# Substitutions in a minibinder against a putative pre-16S rRNA nuclease

The target was the putative pre-16S rRNA nuclease of Orientia tsutsugamushi.

Target sequence: MIINSIIEFLQAADIKKQILGIDFGEKKVGVAISNIEHTVAMPLQTIFATNQDRINKIQEIAVAYNIGAIVIGLPFKLDGTETSQTHRVKDFANKLANKLLLPIFLCDERLTSKAANNLLKMGNIKRKVRNAIDDRVAASIILEGTLKRMQNSKSYF

Starting binder sequence: MDPELRDMREFVSLLKAGDREGAKELYLKSREEGNSVVAYAFKYVTGDPEKEKRFVELADEVLDRQQ

Structure prediction before any mutation:
């Protein structure tokens, strides 16, 4: 089931199971994982697109760690309009939801970019010679941002 | 073994041992080398002892499974 509301996601996510964070890319998929308490996240794994069964690999991870919910980053243009990548992520999420039967939250990546910049400012001093951020780190930032939103929402119940 | 996960194991071990200087030295090395996993983890937990405790617990479980 695809969920676009943090309140609905908080209610749907199993409070006794870990949450998986996903940074979808055409070549690589970054994966992060939360603790059971849903208070911290860490980078976990990269899945390479040359593996044609990305959905199956995520299913294997979900079983291995007893995952109860998934967060997927949803990219937009800065002005909020959708791109072809936005549509690819939505298609991927639907296939994953049909396979795993878990709640899936689509997280607007624009909401997490400020926190990402703050956490990586020291690394950004070498921006001229560095490569793109690790996909697993991107997934962890997406997941951490969602966990914070879940915790803030709990304070109203 | 993924070199960035190897460095993460070292980072977690340093935190468990209370070796703050070692953890900082590993962070500086990781940042210089472009290893964003450890650099992120250091920034993520620094200054928040409760978050550090929860992160170490999570990382210990995850990294043990990957052996």
């Amino acid at each position: 089931m695809i969920i676009n509301s943090i309140i609905e996601f908080l209610q749907a996510a199993d409070i006794k199971k870990q949450i998986l964070g996903i940074d979808f890319g055409e070549k690589k998929v970054g994966v992060a994982i939360s603790n059971i308490e849903h208070t911290v996240a860490m980078p976990l794994q990269t899945i390479f697109a040359t593996n044609q069964d990305r959905i199956n690999k995520i299913q294997e991870i979900a079983v291995a760690y007893n995952i109860g919910a998934i967060v997927i980053g949803l990219p937009f243009k800065l002005d909020g309009t959708e791109t072809s990548q936005t549509h690819r992520v939505k298609d991927f999420a639907n296939k994953l939801a049909n396979k795993l039967l878990l709640p899936i939250f689509l997280c607007d990546e624009r909401l997490t970019s400020k926190a990402a910049n703050n956490l990586l400012k020291m690394g950004n001093i070498k921006r001229k010679v560095r490569n793109a951020i690790d996909d697993r780190v991107a997934a962890s930032i997406i997941l951490e941002g969602t966990l914070k939103r879940m915790q803030n929402s709990k304070s109203y119940f | 073994m993924d070199p960035e996960l190897r460095d993460m194991r070292e980072f977690v071990s340093l935190l468990k041992a209370g070796d703050r200087e070692g953890a900082k030295e590993l962070y500086l090395k990781s940042r210089e080398e472009g290893n964003s996993v450890v650099a992120y983890a250091f920034k993520y937990v620094t200054g928040d002892p409760e978050k550090e405790k929860r992160f170490v617990e999570l990382a210990d479980e995850v990294l043990d499974r990957q052996q």

All structures and outcomes here were predicted by a model, not measured, and real binding may differ.

## Along binder helix 4

The first variant changed A to I at position 59 and R to Q at position 65. A59 had rested against target M42, while R65 had touched target Y65 and hydrogen-bonded to the backbone of target A64. The predicted consequence for complex formation was a large loss. No reliable placement emerged. Branched isoleucine may have crowded M42, but the two effects could not be separated.

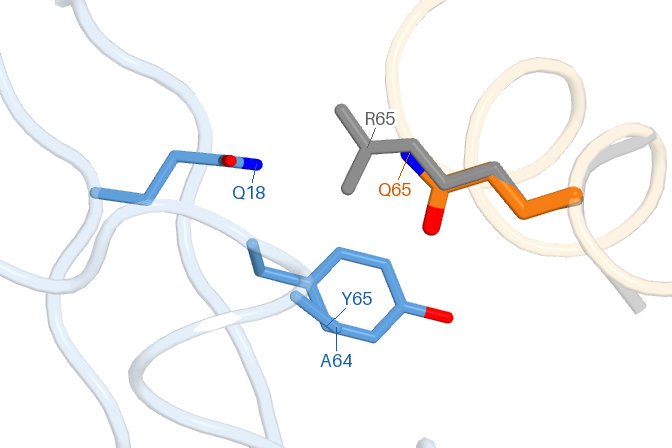
R to Q at position 65, overlaid on the parent's pose near target Q18, A64 and Y65, with the old side chain gray, the new orange and the target blue. In every panel, a dashed line is a polar contact in that particular model; the discussion ignores those that don't recur across predictions.

Next came L to I at position 58, where leucine had nestled among target I33, S34, N35, V40, A41 and M42. The variant was predicted to bind less favorably than the parent. I58 reached only M42, although binder V62 gained target L44. Isoleucine branches nearer the backbone and probably filled this site less well.

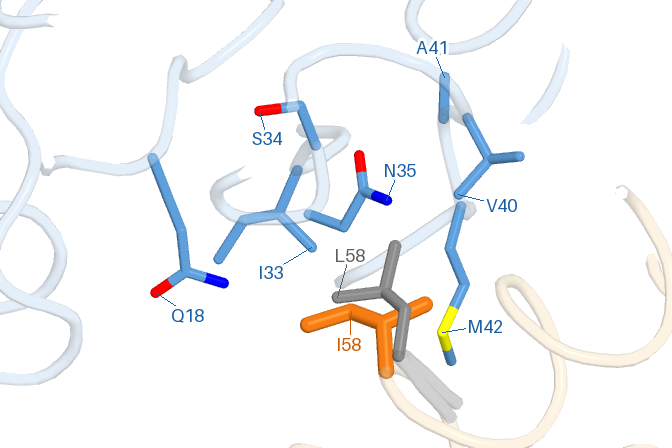
L to I at position 58, with target I33, S34, N35, V40, A41 and M42.

## Around target G123

V to I at position 37 was paired with K to T at position 43, both in helix 3. V37 had touched target P43 and D134, and K43 had touched target M122. Predicted affinity stayed about the same. I37 added target R136 and V137, T43 met target G123 instead of M122, and binder L58 lost target V40. The gains and losses may have cancelled.

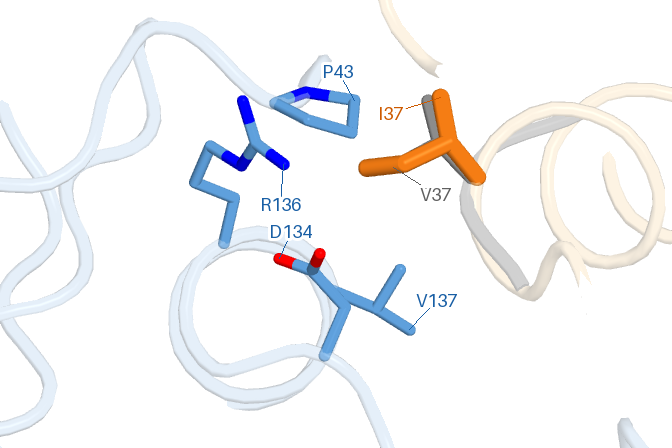
V to I at position 37, with target P43, D134, R136 and V137.

Another variant combined R to I at position 31, in helix 2, with R to K at position 65. R31 had lain against target G123, and R65 against target A64 and Y65. The model showed little difference in complex formation. I31 only grazed G123, suggesting that this contact mattered little, while the long, positive K65 reproduced arginine's interactions.

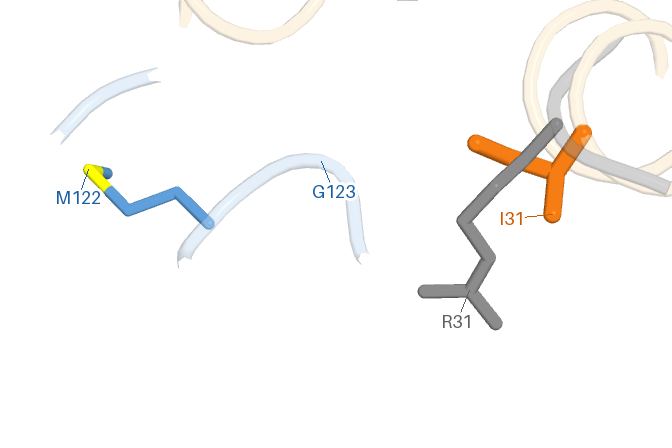
R to I at position 31, with target M122 and G123.

## Binder helices 1 and 3

The substitution L to M at position 5 altered a helix 1 residue that had only brushed target L44 and R136. The variant was predicted to bind more favorably and became the parent. M5 settled against R136, and binder Q66 gained a hydrogen bond to the L44 backbone. Methionine's flexible, unbranched chain probably reached the arginine more easily.

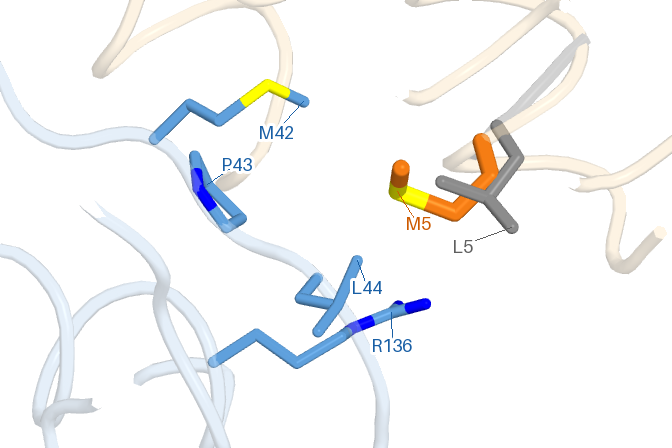
L to M at position 5, with target M42, P43, L44 and R136.

Y to H at position 44 replaced a ring that had touched target V40 and E144 and hydrogen-bonded to E144 and the target A41 backbone. Afterward, expected affinity was essentially unchanged. H44 made only faint contact, but other residues may have compensated: binder M5 reached target P43, and binder Y40 and Y27 hydrogen-bonded to the backbones of target A41 and M122, respectively.

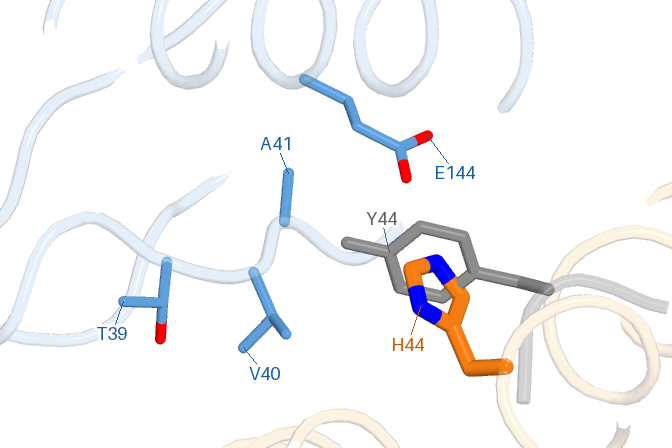
Y to H at position 44, with target V40, A41 and E144.

E to Y at position 4 came with M to L at position 5. E4 had sat near the like charge of target D134, and M5 against target R136. The computed effect on complex formation was a loss. Y4 lay on R136, but L5 again scarcely reached it, and the Q66 hydrogen bond disappeared. Undoing the earlier gain at position 5 could explain this without implicating tyrosine.

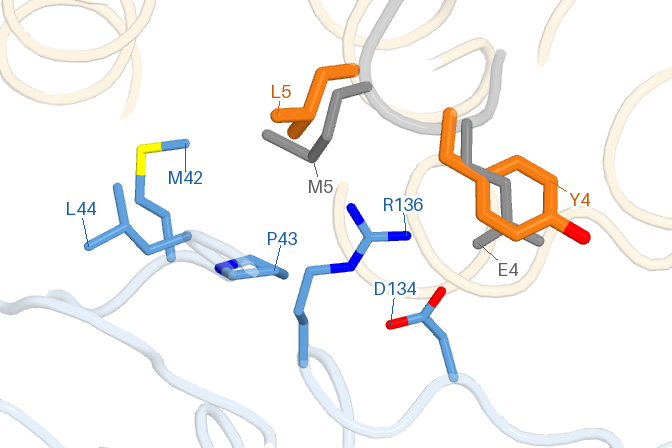
E to Y at position 4 and M to L at position 5, with target L44, D134 and R136.

E to Q at position 4 then removed the negative charge beside target D134. This variant was expected to bind about as favorably as the parent. Q4 hydrogen-bonded to D134, but trading repulsion for a neutral partner was apparently not enough to matter.

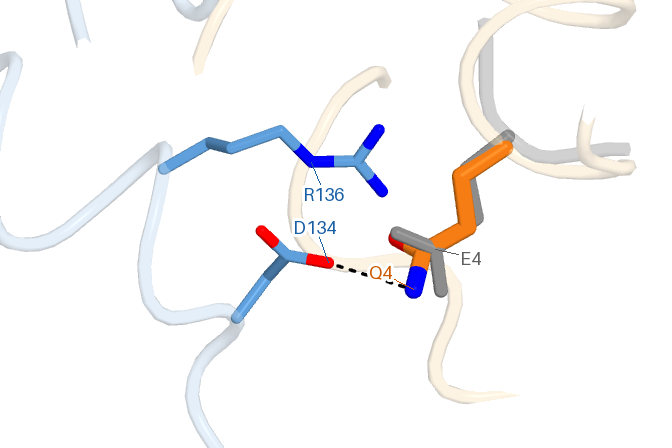
E to Q at position 4, with target D134 and R136.

The next variant carried V to W at position 37 and F to W at position 55. V37 had contacted target P43 and D134, and F55, in helix 4, target M42. Predicted affinity fell. W55 kept M42, while W37 touched P43 and target R136 and hydrogen-bonded to the P43 backbone. However, binder D2 lost its salt bridge to R136, and the M5 and Q66 contacts vanished, suggesting that the added bulk displaced other side chains.

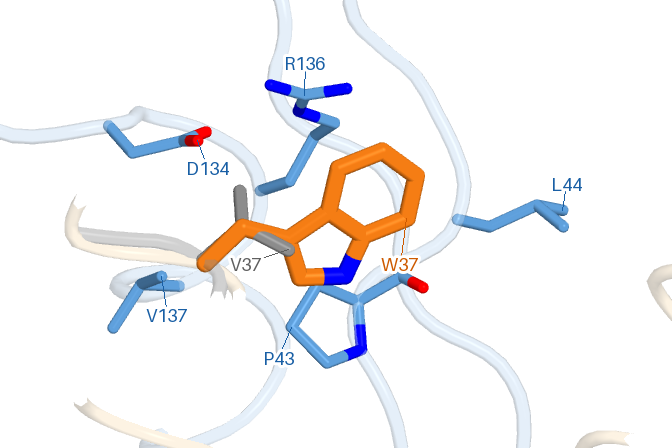
V to W at position 37, with target P43, D134 and R136.

## Around target M42, M122 and E144

M to S at position 8 accompanied F to Y at position 55. M8 had leaned on target P43, and F55 on target M42. The model predicted a loss in complex formation. Y55 retained M42, but little S8 made no lasting contact, and binder R65 lost its bond to target A64. Uncovering P43 was a plausible cause, though the added hydroxyl at position 55 may have contributed.

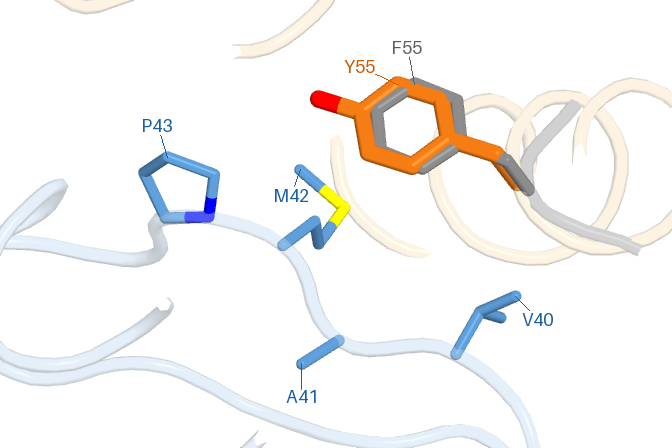
F to Y at position 55, with target V40, A41, M42 and P43.

K to N at position 43 shortened a side chain that had touched target M122 and hydrogen-bonded to its backbone. The variant and parent were predicted to bind similarly. N43 kept the contact without the hydrogen bond, so neither that bond nor the charge appeared essential.

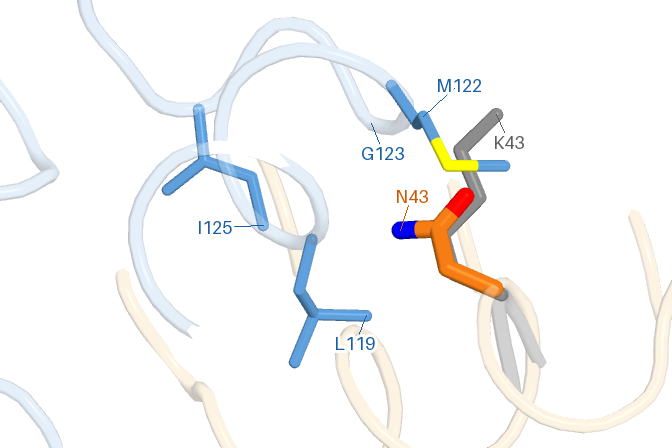
K to N at position 43, with target L119, M122 and G123.

L to F at position 58 put a ring where leucine had met target I33 to N35 and V40 to M42. Expected affinity remained about the same. F58 kept all these neighbors except A41, and binder Y40 replaced Y44 in bonding to the A41 backbone. The site evidently had room for a larger hydrophobe that preserved leucine's reach.

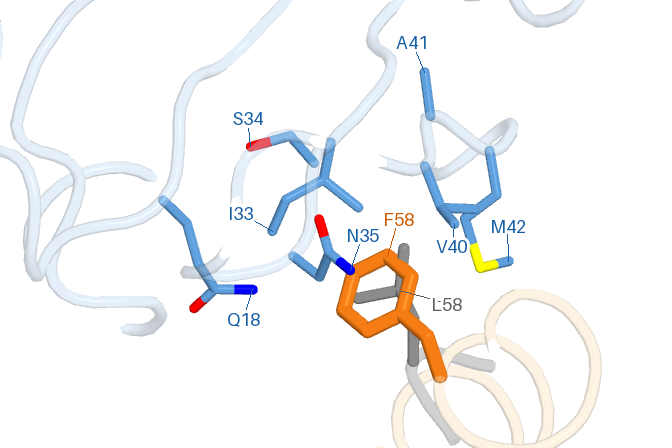
L to F at position 58, with target I33, S34, N35, V40, A41 and M42.

Y to N at position 44 was combined with F to D at position 55. Y44 had engaged target V40, A41 and E144, and F55 had covered target M42. The predicted result was a large loss in complex formation. N44 had no stable partner, and D55 touched V40 instead of M42. New polar bonds to target E144 and T39 did not compensate. Since histidine had been tolerated at position 44, placing a charge at the nonpolar M42 contact was the likelier, though unproven, cause.

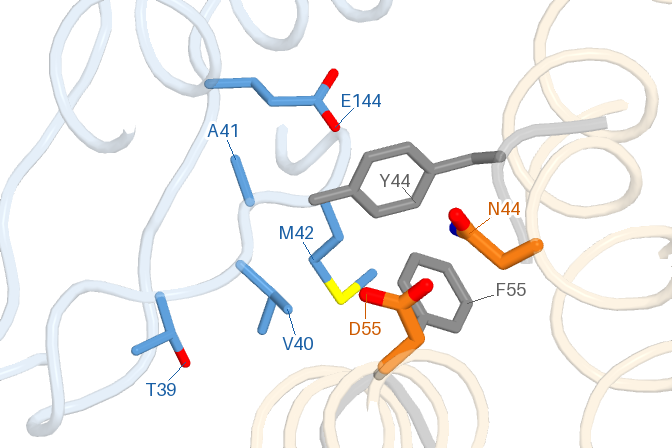
Y to N at position 44 and F to D at position 55, with target V40, A41, M42 and E144.

## Around target D134 and the strands

E to K at position 4 was made with L to F at position 63. E4 had faced the negative target D134, while L63, in helix 4, had no consistent target contact. The model predicted more favorable binding, and the variant became the parent. K4 formed a salt bridge with D134, F63 lightly touched target M42, and the Q66 hydrogen bond was lost. Turning repulsion into attraction offered a likely explanation, but neither substitution was tested alone.

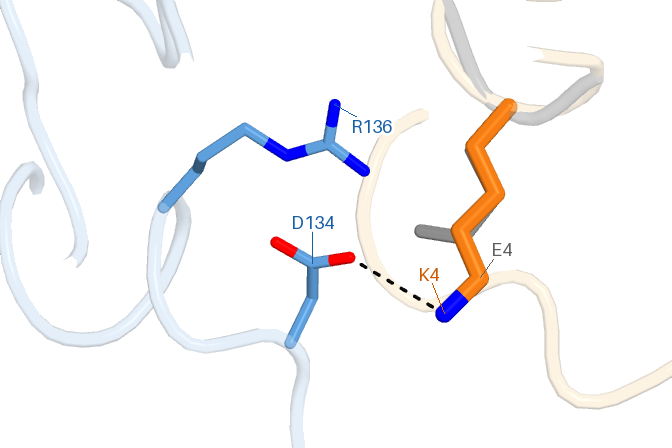
E to K at position 4, with target D134 and R136.

L to K at position 58 introduced a charge where leucine had lain among target I33, V40, M42 and their neighbors. Predicted affinity dropped sharply. The model could not place the binder with confidence, probably because burying lysine in this largely nonpolar site would strip its charge of water.

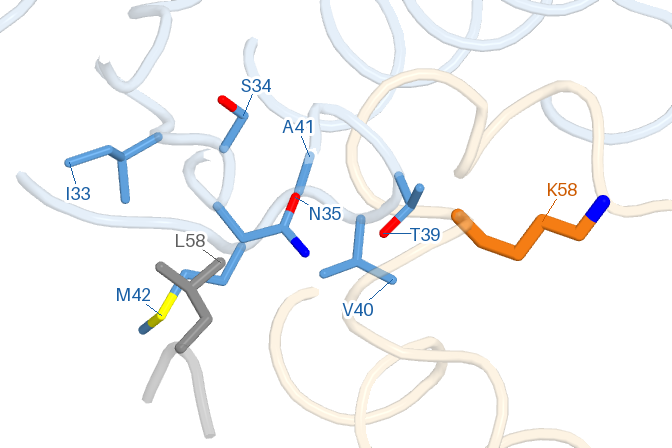
L to K at position 58, overlaid on the parent's pose, with target I33, N35, V40 and M42.

V to Q at position 37 was paired with Y to M at position 44. V37 had touched target P43 and D134, and Y44 had touched target V40 and hydrogen-bonded to target A41 and E144. The computed consequence for complex formation was a loss. Q37 exchanged D134 for target V137, M44 kept V40 and E144 without hydrogen bonds, and binder M5 left target R136. Histidine had shed those bonds harmlessly, so the polar Q37 or the lost M5 contact may have mattered more.

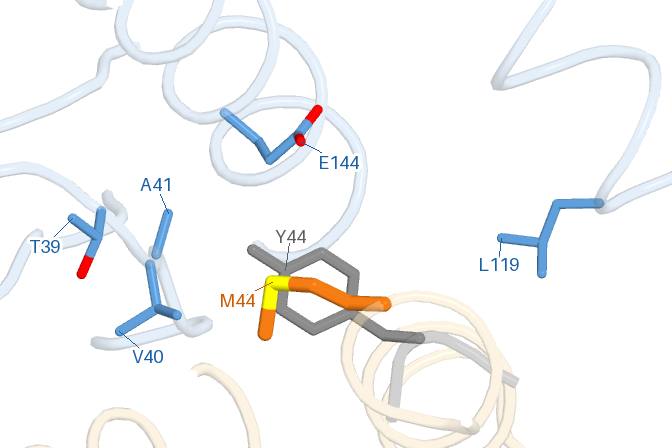
Y to M at position 44, with target V40, A41 and E144.

Another variant changed D to Y at position 2 and R to L at position 65. In this parent, D2 had formed a salt bridge with target R136, while R65 had touched target Y65 and hydrogen-bonded to target Q18. Modelled binding was less favorable. Y2 merely skimmed target T46 and R136, and L65 kept only Y65. Either missing polar interaction could have been responsible.

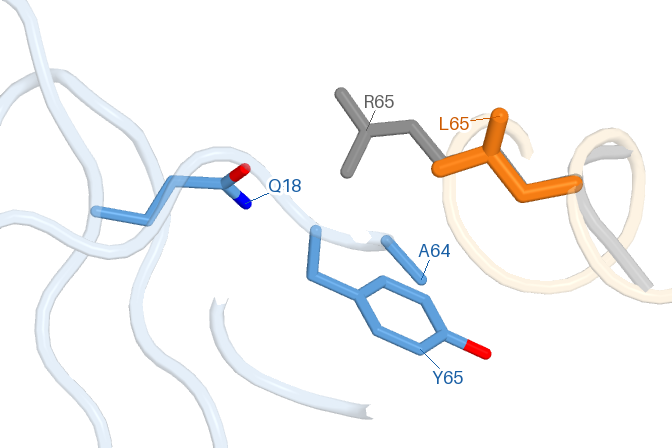
R to L at position 65, with target Q18, A64 and Y65.

F to R at position 55 came with V to E at position 62. Both original residues had rested on target M42, and V62 also on target L44. Expected affinity was far lower. No dependable arrangement of the complex was found, consistent with charges being unwelcome on this hydrophobic surface, although their separate effects were unknown.

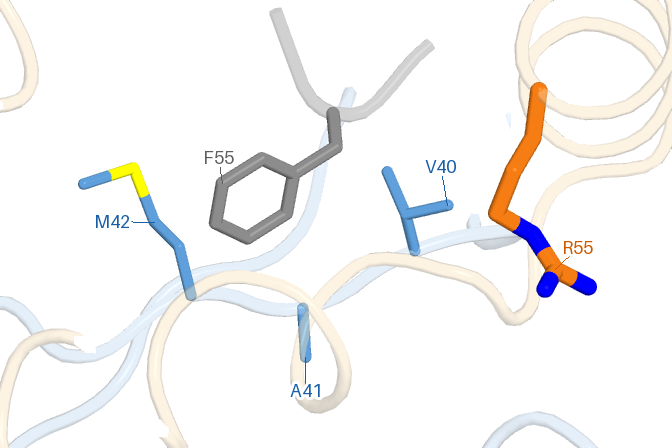
F to R at position 55, overlaid on the parent's pose, with target V40, A41 and M42.

L to P at position 58 replaced the leucine spanning target I33 to N35 and V40 to M42. The model predicted a large loss in complex formation. P58 touched only N35, and binder M8 lost target P43. Proline was probably too short for the site and, lacking a backbone amide hydrogen, may also have distorted helix 4.

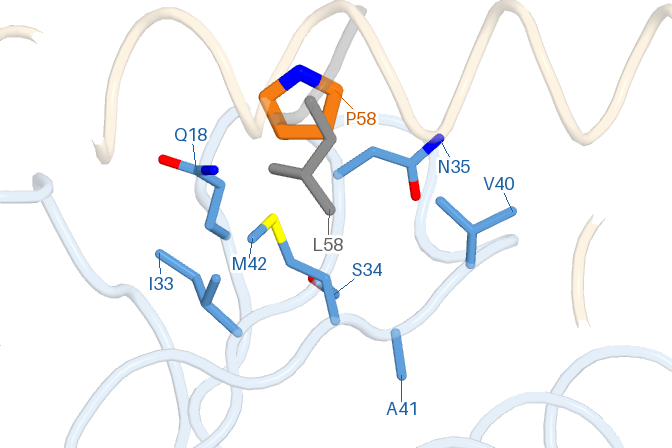
L to P at position 58, with target I33, S34, N35, V40, A41 and M42.

## The interface as a whole

The best design carried E to K at position 4, L to M at position 5 and L to F at position 63. Its interface was modelled with confidence, and it was predicted to bind better than the starting design.

Final binder sequence: MDPKMRDMREFVSLLKAGDREGAKELYLKSREEGNSVVAYAFKYVTGDPEKEKRFVELADEVFDRQQ

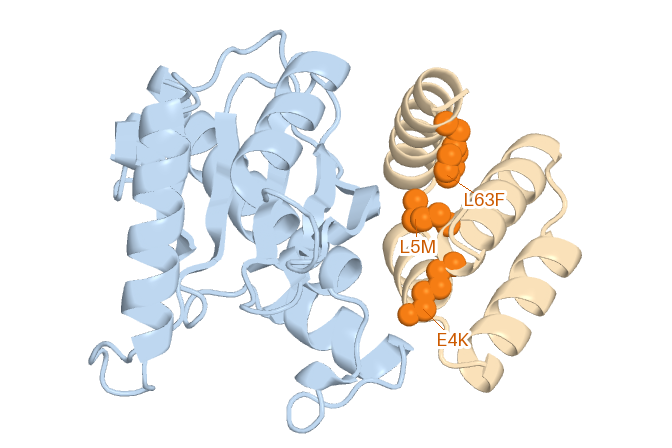
The final complex, with the target pale blue, the binder pale orange and the substituted side chains as orange spheres.

The predictions favored a nonpolar face on binder helix 4, with F55, L58, A59 and V62 covering target M42 and its neighbors. Position 58 suited leucine or phenylalanine. In helix 3, V37 lay on target P43, Y44 spanned target V40 and E144 but could give way to histidine, and the untested Y40 contacted target L119, V137, S140 and I141. Positions 31 and 43 appeared permissive.

Near the binder's N terminus, the predictions favored methionine at position 5 against target R136. They also supported, through paired substitutions only, M8 on target P43, D2 opposite target R136, K4 opposite target D134, and a long, positive residue at position 65.

The model disfavored isoleucine, lysine and proline at position 58. Paired variants also cautioned against tryptophan at positions 37 and 55, isoleucine at position 59, and especially charges at positions 55 and 62.